The target is a cupin type-2 domain-containing protein from Bacteroidales.

Target sequence: MTQPTHPIGQEINAFGQVINNKELMLVHLRLKSGEQVPPHDHKGQEVFFTVVAGTVEVTLDETETYRLSTGTVLHFPGEARVGVKAVEESEFFVYLINRQ

Starting minibinder sequence: NEKERDKRRVEEAKKLLEEIEKASGKEQERLLKRVLKIAEKIKRFDALLDLLSGFYPVSDKLRARGDPFGDKLESAGVKALADFPKVNSQ

Predicted structure:
């Protein structure tokens, strides 16, 4: 029986742009209370937004607002303009999946 | 092309961030100003996120040794993302 020379899985806990390849971009951010990411889009991608700690408000197309905390994934098409505001110190992952 | 220019900008800025870890006082502020000027020139959002990846290891190390510049540095990186020219575009 052949075993791999390294583990199959790799834990990722770094911040910033932690993956960027042909399939997806993975972003891990930490924001202090009141800090923001202004409205921007991710054309050509499907976006999956999940909170690890704290609470954020995510606004889509400057009209729809979602208050997110841990336990929920917000999905939206990347053509929507997304803005983020940290209600308290918060940490989140954003998966940006490239469309075929 | 713009992708290659941004890649070089990111590499240059990350080297300056490493220098901030070793610096103190006004030199830290001078180096940060240089990093932020490079960040203003970045045209692609993914390149700016790549640059931001360089802020966190340095800010964490500064905080770990009790240097208050750690919080200032991290917040400056987040603000640079917030000021991204593409979201300010027409």
């Amino acid at each position: 029986m052949t075993q791999p020379t390294h583990p199959i899985g790799q834990e990722i806990n770094a911040f910033g742009q932690v993956i960027n390849n042909k399939e997806l971009m993975l972003v891990h951010l930490r924001l202090k209370s009141g800090e923001q990411v202004p409205p921007h889009d991710h054309k050509g991608q499907e976006v999956f937004f999940t909170v690890v700690a704290g609470t954020v408000e995510v606004t889509l197309d400057e009209t729809e607002t979602y208050r997110l905390s841990t336990g929920t994934v917000l999905h939206f098409p990347g053509e929507a303009r997304v803005g983020v505001k940290a209600v308290e110190e918060s940490e989140f992952f954003v998966y940006l999946i490239n469309r075929q | 092309n713009e992708k290659e220019r941004d890649k070089r900008r990111v590499e240059e800025a990350k080297k300056l961030l490493e220098e901030i870890e070793k610096a103190s006082g006004k030199e830290q502020e001078r180096l940060l100003k240089r990093v932020l000027k490079i960040a203003e020139k970045i045209k692609r959002f993914d390149a700016l996120l790549d640059l931001l990846s360089g802020f966190y290891p340095v800010s964490d190390k500064l905080r770990a040794r009790g240097d208050p510049f750690g919080d200032k540095l991290e917040s400056a990186g987040v603000k640079a993302l917030a000021d991204f020219p593409k979201v300010n575009s027409q």

All structures and binding outcomes described here are computed predictions, untested by experiment.

## Mutant 1: D71G

D71G reduced predicted binding. In the binder's helix 4, D71 had formed a salt bridge with target K32, which glycine only grazed. Binder S75 gained a hydrogen bond to that lysine, while binder Y56 lost its packing against target R30. Losing the charge pair probably mattered, and glycine may also have loosened the helix. The starting design remained the running best.

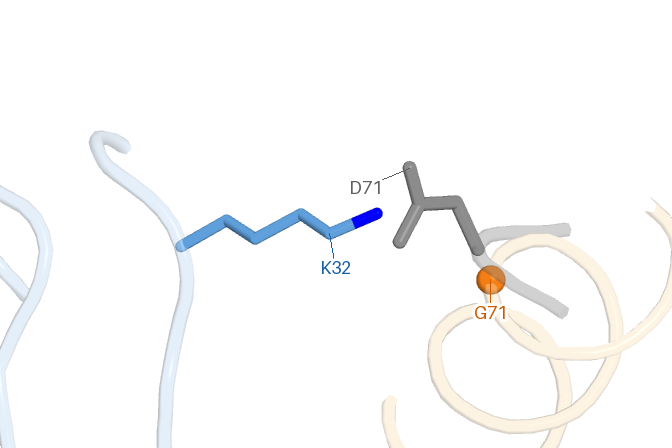
D71G beside target K32, with the old side chain in gray, the new in orange and the target in blue. In every panel, a dashed line is a polar contact in that particular model; the text follows the consensus of the predictions, so the two can differ.

## Mutant 2: D50N and V87R

With D50N and V87R, predicted binding was essentially unchanged. Binder position 50 only brushed target Q17 before and after, and position 87 made no lasting contact, so there was apparently little to gain or lose. Neither mutation was kept.

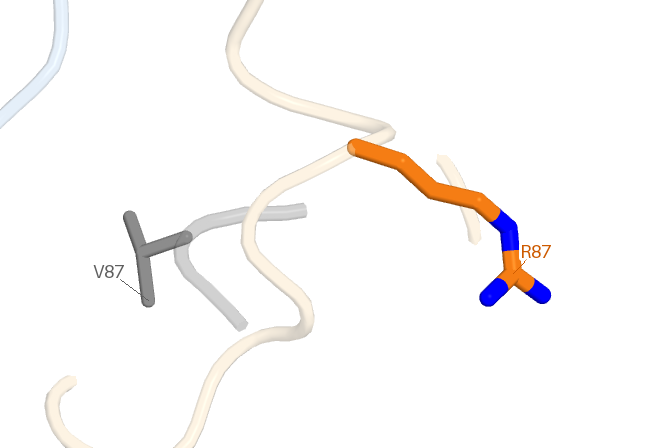
V87R, with the old binder overlaid on the new pose and no target residue near enough to draw.

## Mutant 3: A82V

A82V was expected to hurt and was dropped. The binder's alanine had rested against target P38, whereas valine only skimmed target Q36 and P38. A branched side chain may fit poorly where the helix approaches this loop.

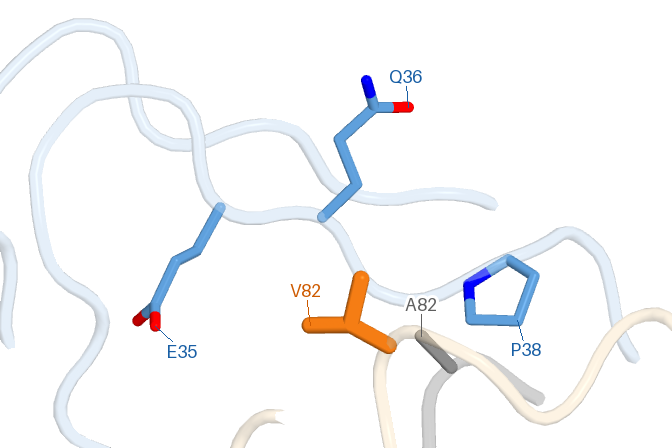
A82V with target E35, Q36 and P38.

## Mutant 4: L49Q and E74Y

L49Q and E74Y brought a large predicted loss. Binder L49, in helix 3, had lain against target Q17 and V27, and binder E74, in helix 4, had paired with target R30. The mutant could not be placed reliably on the target. Making a hydrophobic contact polar or removing a salt bridge could each have contributed.

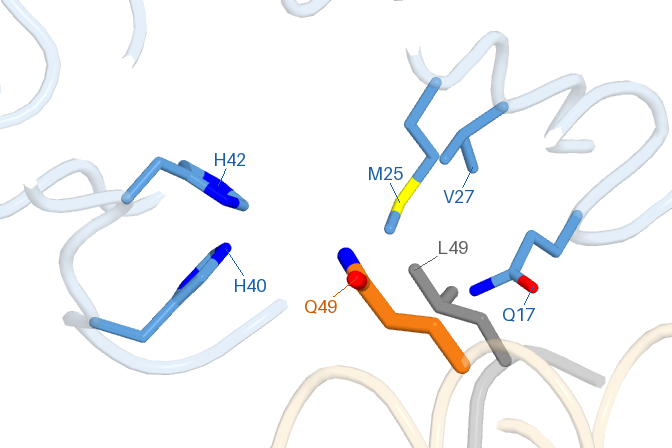
L49Q with target Q17, M25, V27, H40 and H42.

## Mutant 5: S53H

The S53H mutant was expected to be a weaker binder. In helix 3, binder S53 had hydrogen-bonded to the backbone of target Q17. Histidine instead bonded to the backbone of target F15 and leaned on G16. These contacts apparently did not replace what the short serine offered.

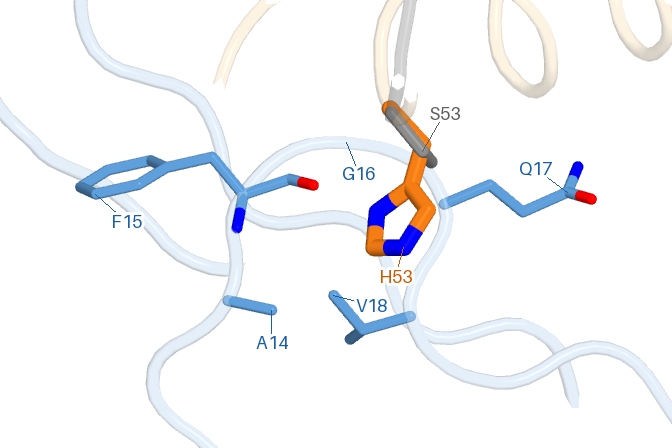
S53H with target A14 through V18.

## Mutant 6: L48M and V78I

Together, L48M and V78I improved predicted binding. Binder position 48 had no persistent target contact in either form. In helix 4, V78 had touched target L31 and E35, while I78 touched only L31. Isoleucine may suit that hydrophobic neighbour better, but the contacts do not clearly explain the gain, and neither mutation was tested alone. Both entered the running best.

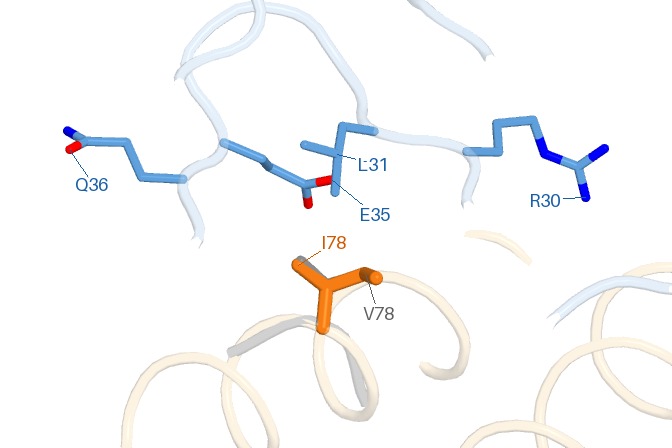
V78I with target R30, L31, E35 and Q36.

## Mutant 7: Y56E and A82M

Predicted binding was greatly reduced by Y56E and A82M, and no dependable pose emerged. In helix 3, binder Y56 had covered target F15, G16 and L29 and hydrogen-bonded to the R30 backbone. Glutamate would put a charge on that largely nonpolar patch, while methionine might crowd target P38, where alanine had fitted. Either could have been responsible.

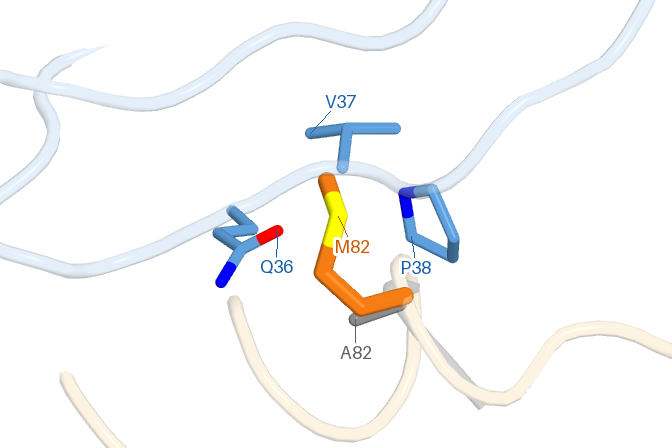
A82M with target Q36, V37 and P38, the mutant overlaid on the earlier design's pose.

## Mutant 8: D60P and R63Q

D60P with R63Q was expected to hurt badly. Binder D60 had formed a salt bridge with target R30, and binder R63 had sat near the similarly charged target R30 and K32. The mutant's placement was uncertain. Any relief of repulsion was probably outweighed by losing the bridge and putting proline into helix 3.

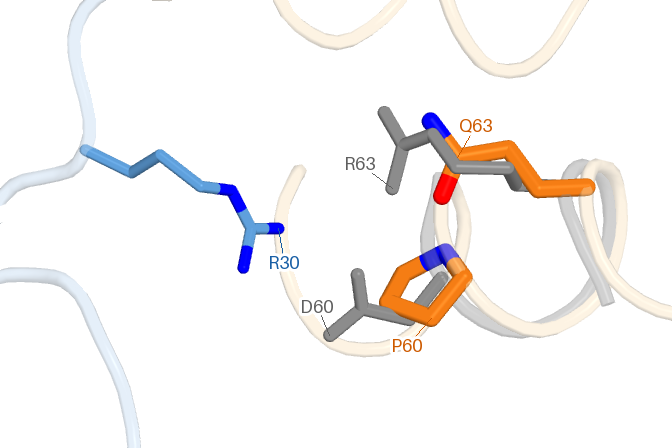
D60P and R63Q with target R30, the mutant overlaid on the earlier design's pose.

## Mutant 9: D50T and R63W

D50T and R63W produced a large predicted loss. Binder T50 hydrogen-bonded to target Q17, which aspartate had only brushed. W63 removed the binder's positive charge near target R30 and K32 but made no stable contact itself. Both changes look harmless or helpful, so the contacts leave this result unexplained.

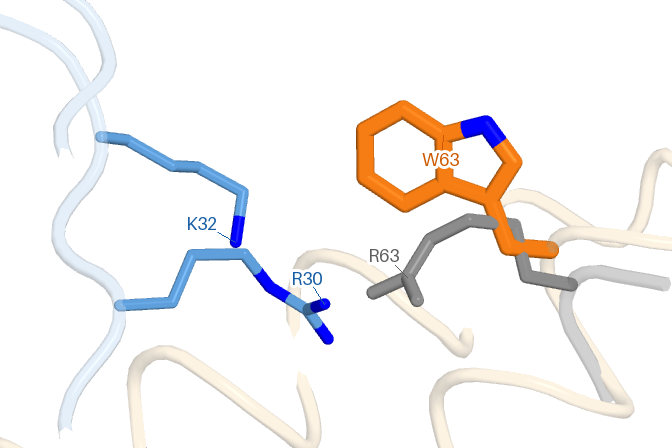
R63W with target R30 and K32.

## Mutant 10: P85L

P85L gave a predicted gain. The proline in binder helix 4 had made no lasting target contact, whereas leucine settled against target P38 and H40. The added packing, perhaps with a more regular helix, seems to have outweighed the loss of a backbone hydrogen bond between binder D46 and target Q17. P85L joined L48M and V78I in the running best.

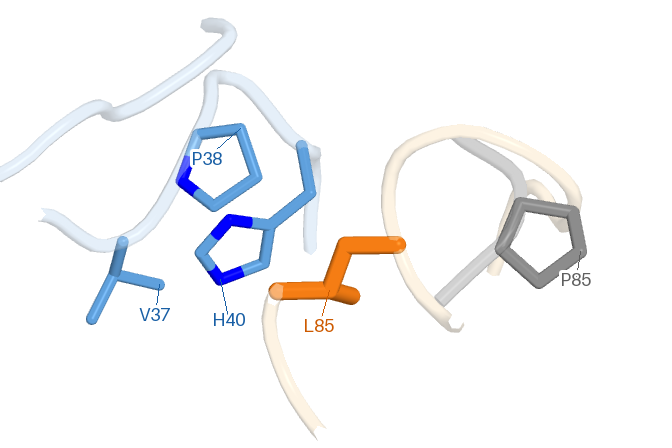
P85L with target V37, P38 and H40.

## Mutant 11: S59Q and Q90E

S59Q and Q90E sharply reduced predicted binding. Binder position 59 only grazed target R30 either way, and position 90, at the binder's end, lost its faint contact with target D41. Binder S75 also lost its hydrogen bond to target E35. That loss, or repulsion between the new glutamate and D41, may have contributed, though these modest changes hardly explain so large an effect.

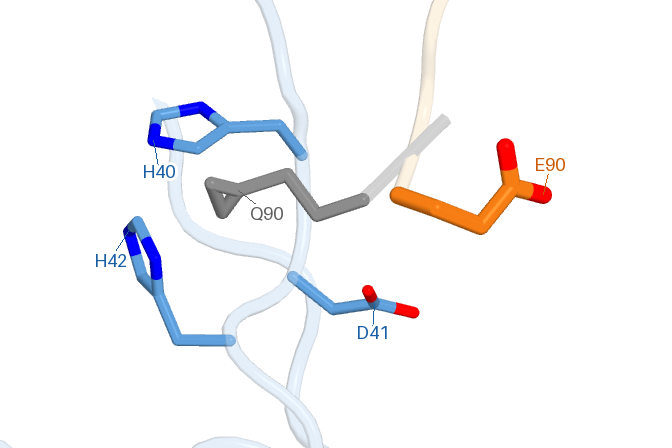
Q90E with target H40, D41 and H42.

## Mutant 12: S53N and Y56E

The mutant carrying S53N and Y56E was expected to be a much weaker binder, and it had no reliable pose. Binder S53 and Y56 had hydrogen-bonded to the target backbone at Q17 and R30, respectively, with the tyrosine also meeting target F15. Two neighbouring anchors were probably disturbed at once.

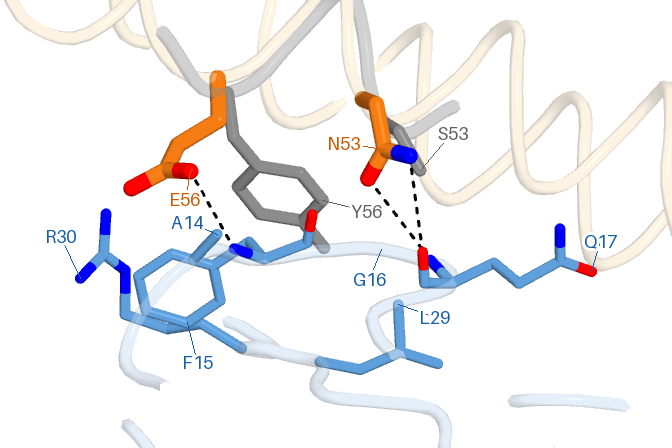
S53N and Y56E with target A14 through Q17, L29 and R30.

## Mutant 13: Y56S and E74I

Y56S and E74I led to a steep predicted loss, leaving the binder's position unresolved. Serine was probably too short to reproduce the tyrosine's contacts with target F15 and the R30 backbone. Isoleucine could not keep binder E74's salt bridges to target R30 and K32. The two effects could not be separated.

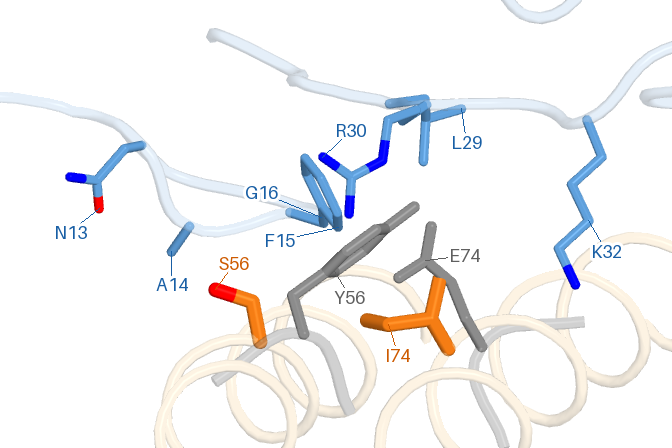
Y56S and E74I with target residues including F15, L29, R30 and K32.

## Mutant 14: S53Q

Predicted binding was reduced by S53Q. The binder's hydrogen bond to the target Q17 backbone gave way to glancing contacts with target F15, G16 and Q17. Like S53H, this suggested that a small hydroxyl group suits the site better than a longer polar side chain.

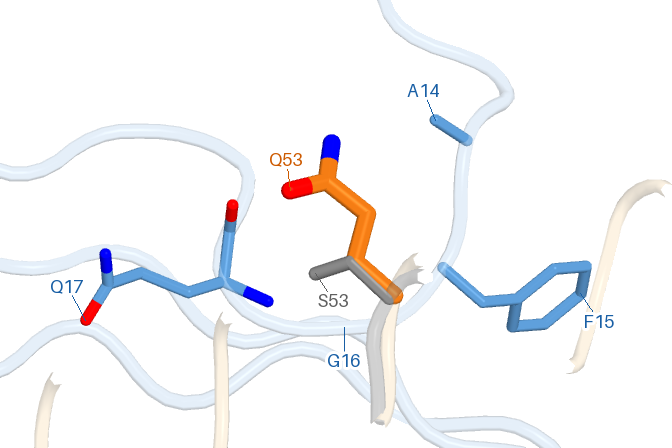
S53Q with target A14, F15, G16 and Q17.

## Mutant 15: Y56F and L85Q

The pairing of Y56F and L85Q was expected to hurt. Binder F56 lay against target F15, L29 and R30 but lacked the hydroxyl for bonding to the R30 backbone. Binder Q85 stayed against target P38 and H40 and added a hydrogen bond to H40, while binder S89 gained one to the target P39 backbone. The new bonds apparently did not make up for losing the hydroxyl, the hydrophobic leucine, or both.

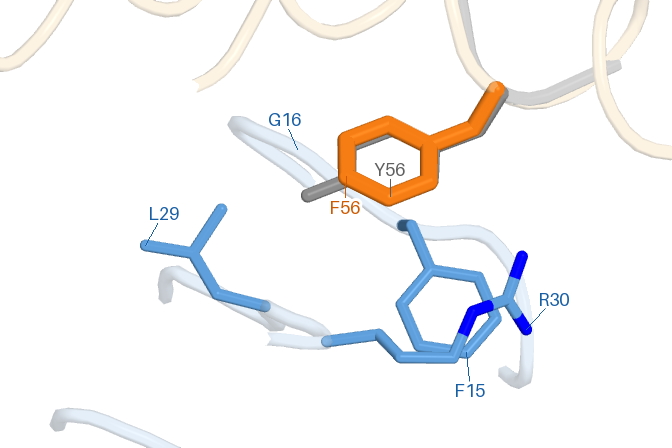
Y56F with target F15, G16, L29 and R30.

## Mutant 16: L52A and Q90L

L52A and Q90L greatly reduced predicted binding. Binder position 52 lost a marginal contact with target L29, while L90 skimmed target D41, as glutamine had, and also K43. Binder S53 gained packing against target G16. These shifts explain little, though L52 may have supported the binder's own fold. Neither mutation was kept.

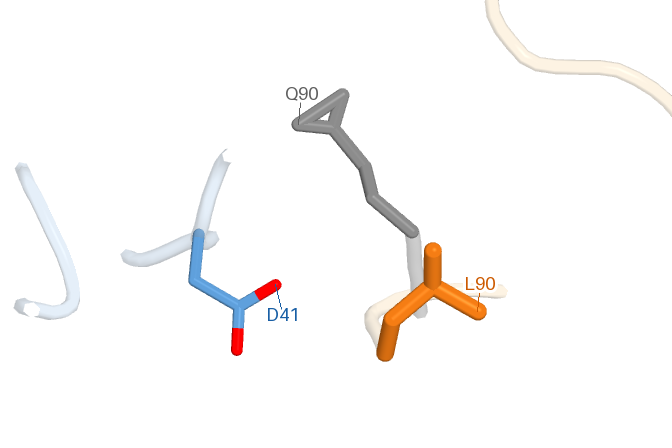
Q90L with target D41, the old binder overlaid on the new pose.

## What the predictions favor

The best design carried L48M, V78I and P85L. Its interface was modelled with confidence, and it was expected to be a much stronger binder than the start.

Final sequence: NEKERDKRRVEEAKKLLEEIEKASGKEQERLLKRVLKIAEKIKRFDAMLDLLSGFYPVSDKLRARGDPFGDKLESAGIKALADFLKVNSQ

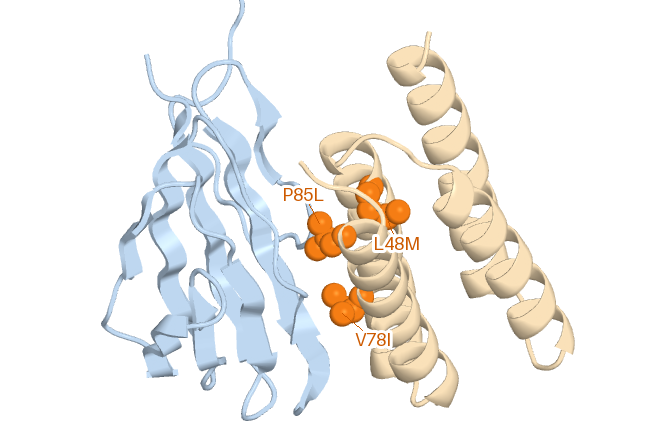
The final complex, with the target in pale blue, the binder in pale orange and the side chains changed by L48M, V78I and P85L as orange spheres.

On binder helix 3, the predictions favor a small serine at 53 for the target Q17 backbone. They also point to tyrosine at 56 for target F15 and the R30 backbone, and leucine at 49 for target Q17 and V27, although these two were only changed alongside other mutations. Binder F45, against target M25 and H42, was never varied.

On helix 4, they favor hydrophobic side chains of suitable size: alanine at 82 beside target P38, leucine at 85 against target P38 and H40, and possibly isoleucine at 78 against target L31. Across both helices, the binder's acidic D60, D71 and E74 complement target R30 and K32, while binder S75 hydrogen-bonds to target E35. Binder R63, despite its positive neighbours, formed a salt bridge with target E89 in the final model.

The clearest things to avoid are larger side chains at binder positions 53 and 82 and glycine at 71. The double mutants also caution against losing the ring at 56, removing the acids at 60 and 74, or placing proline in helix 3.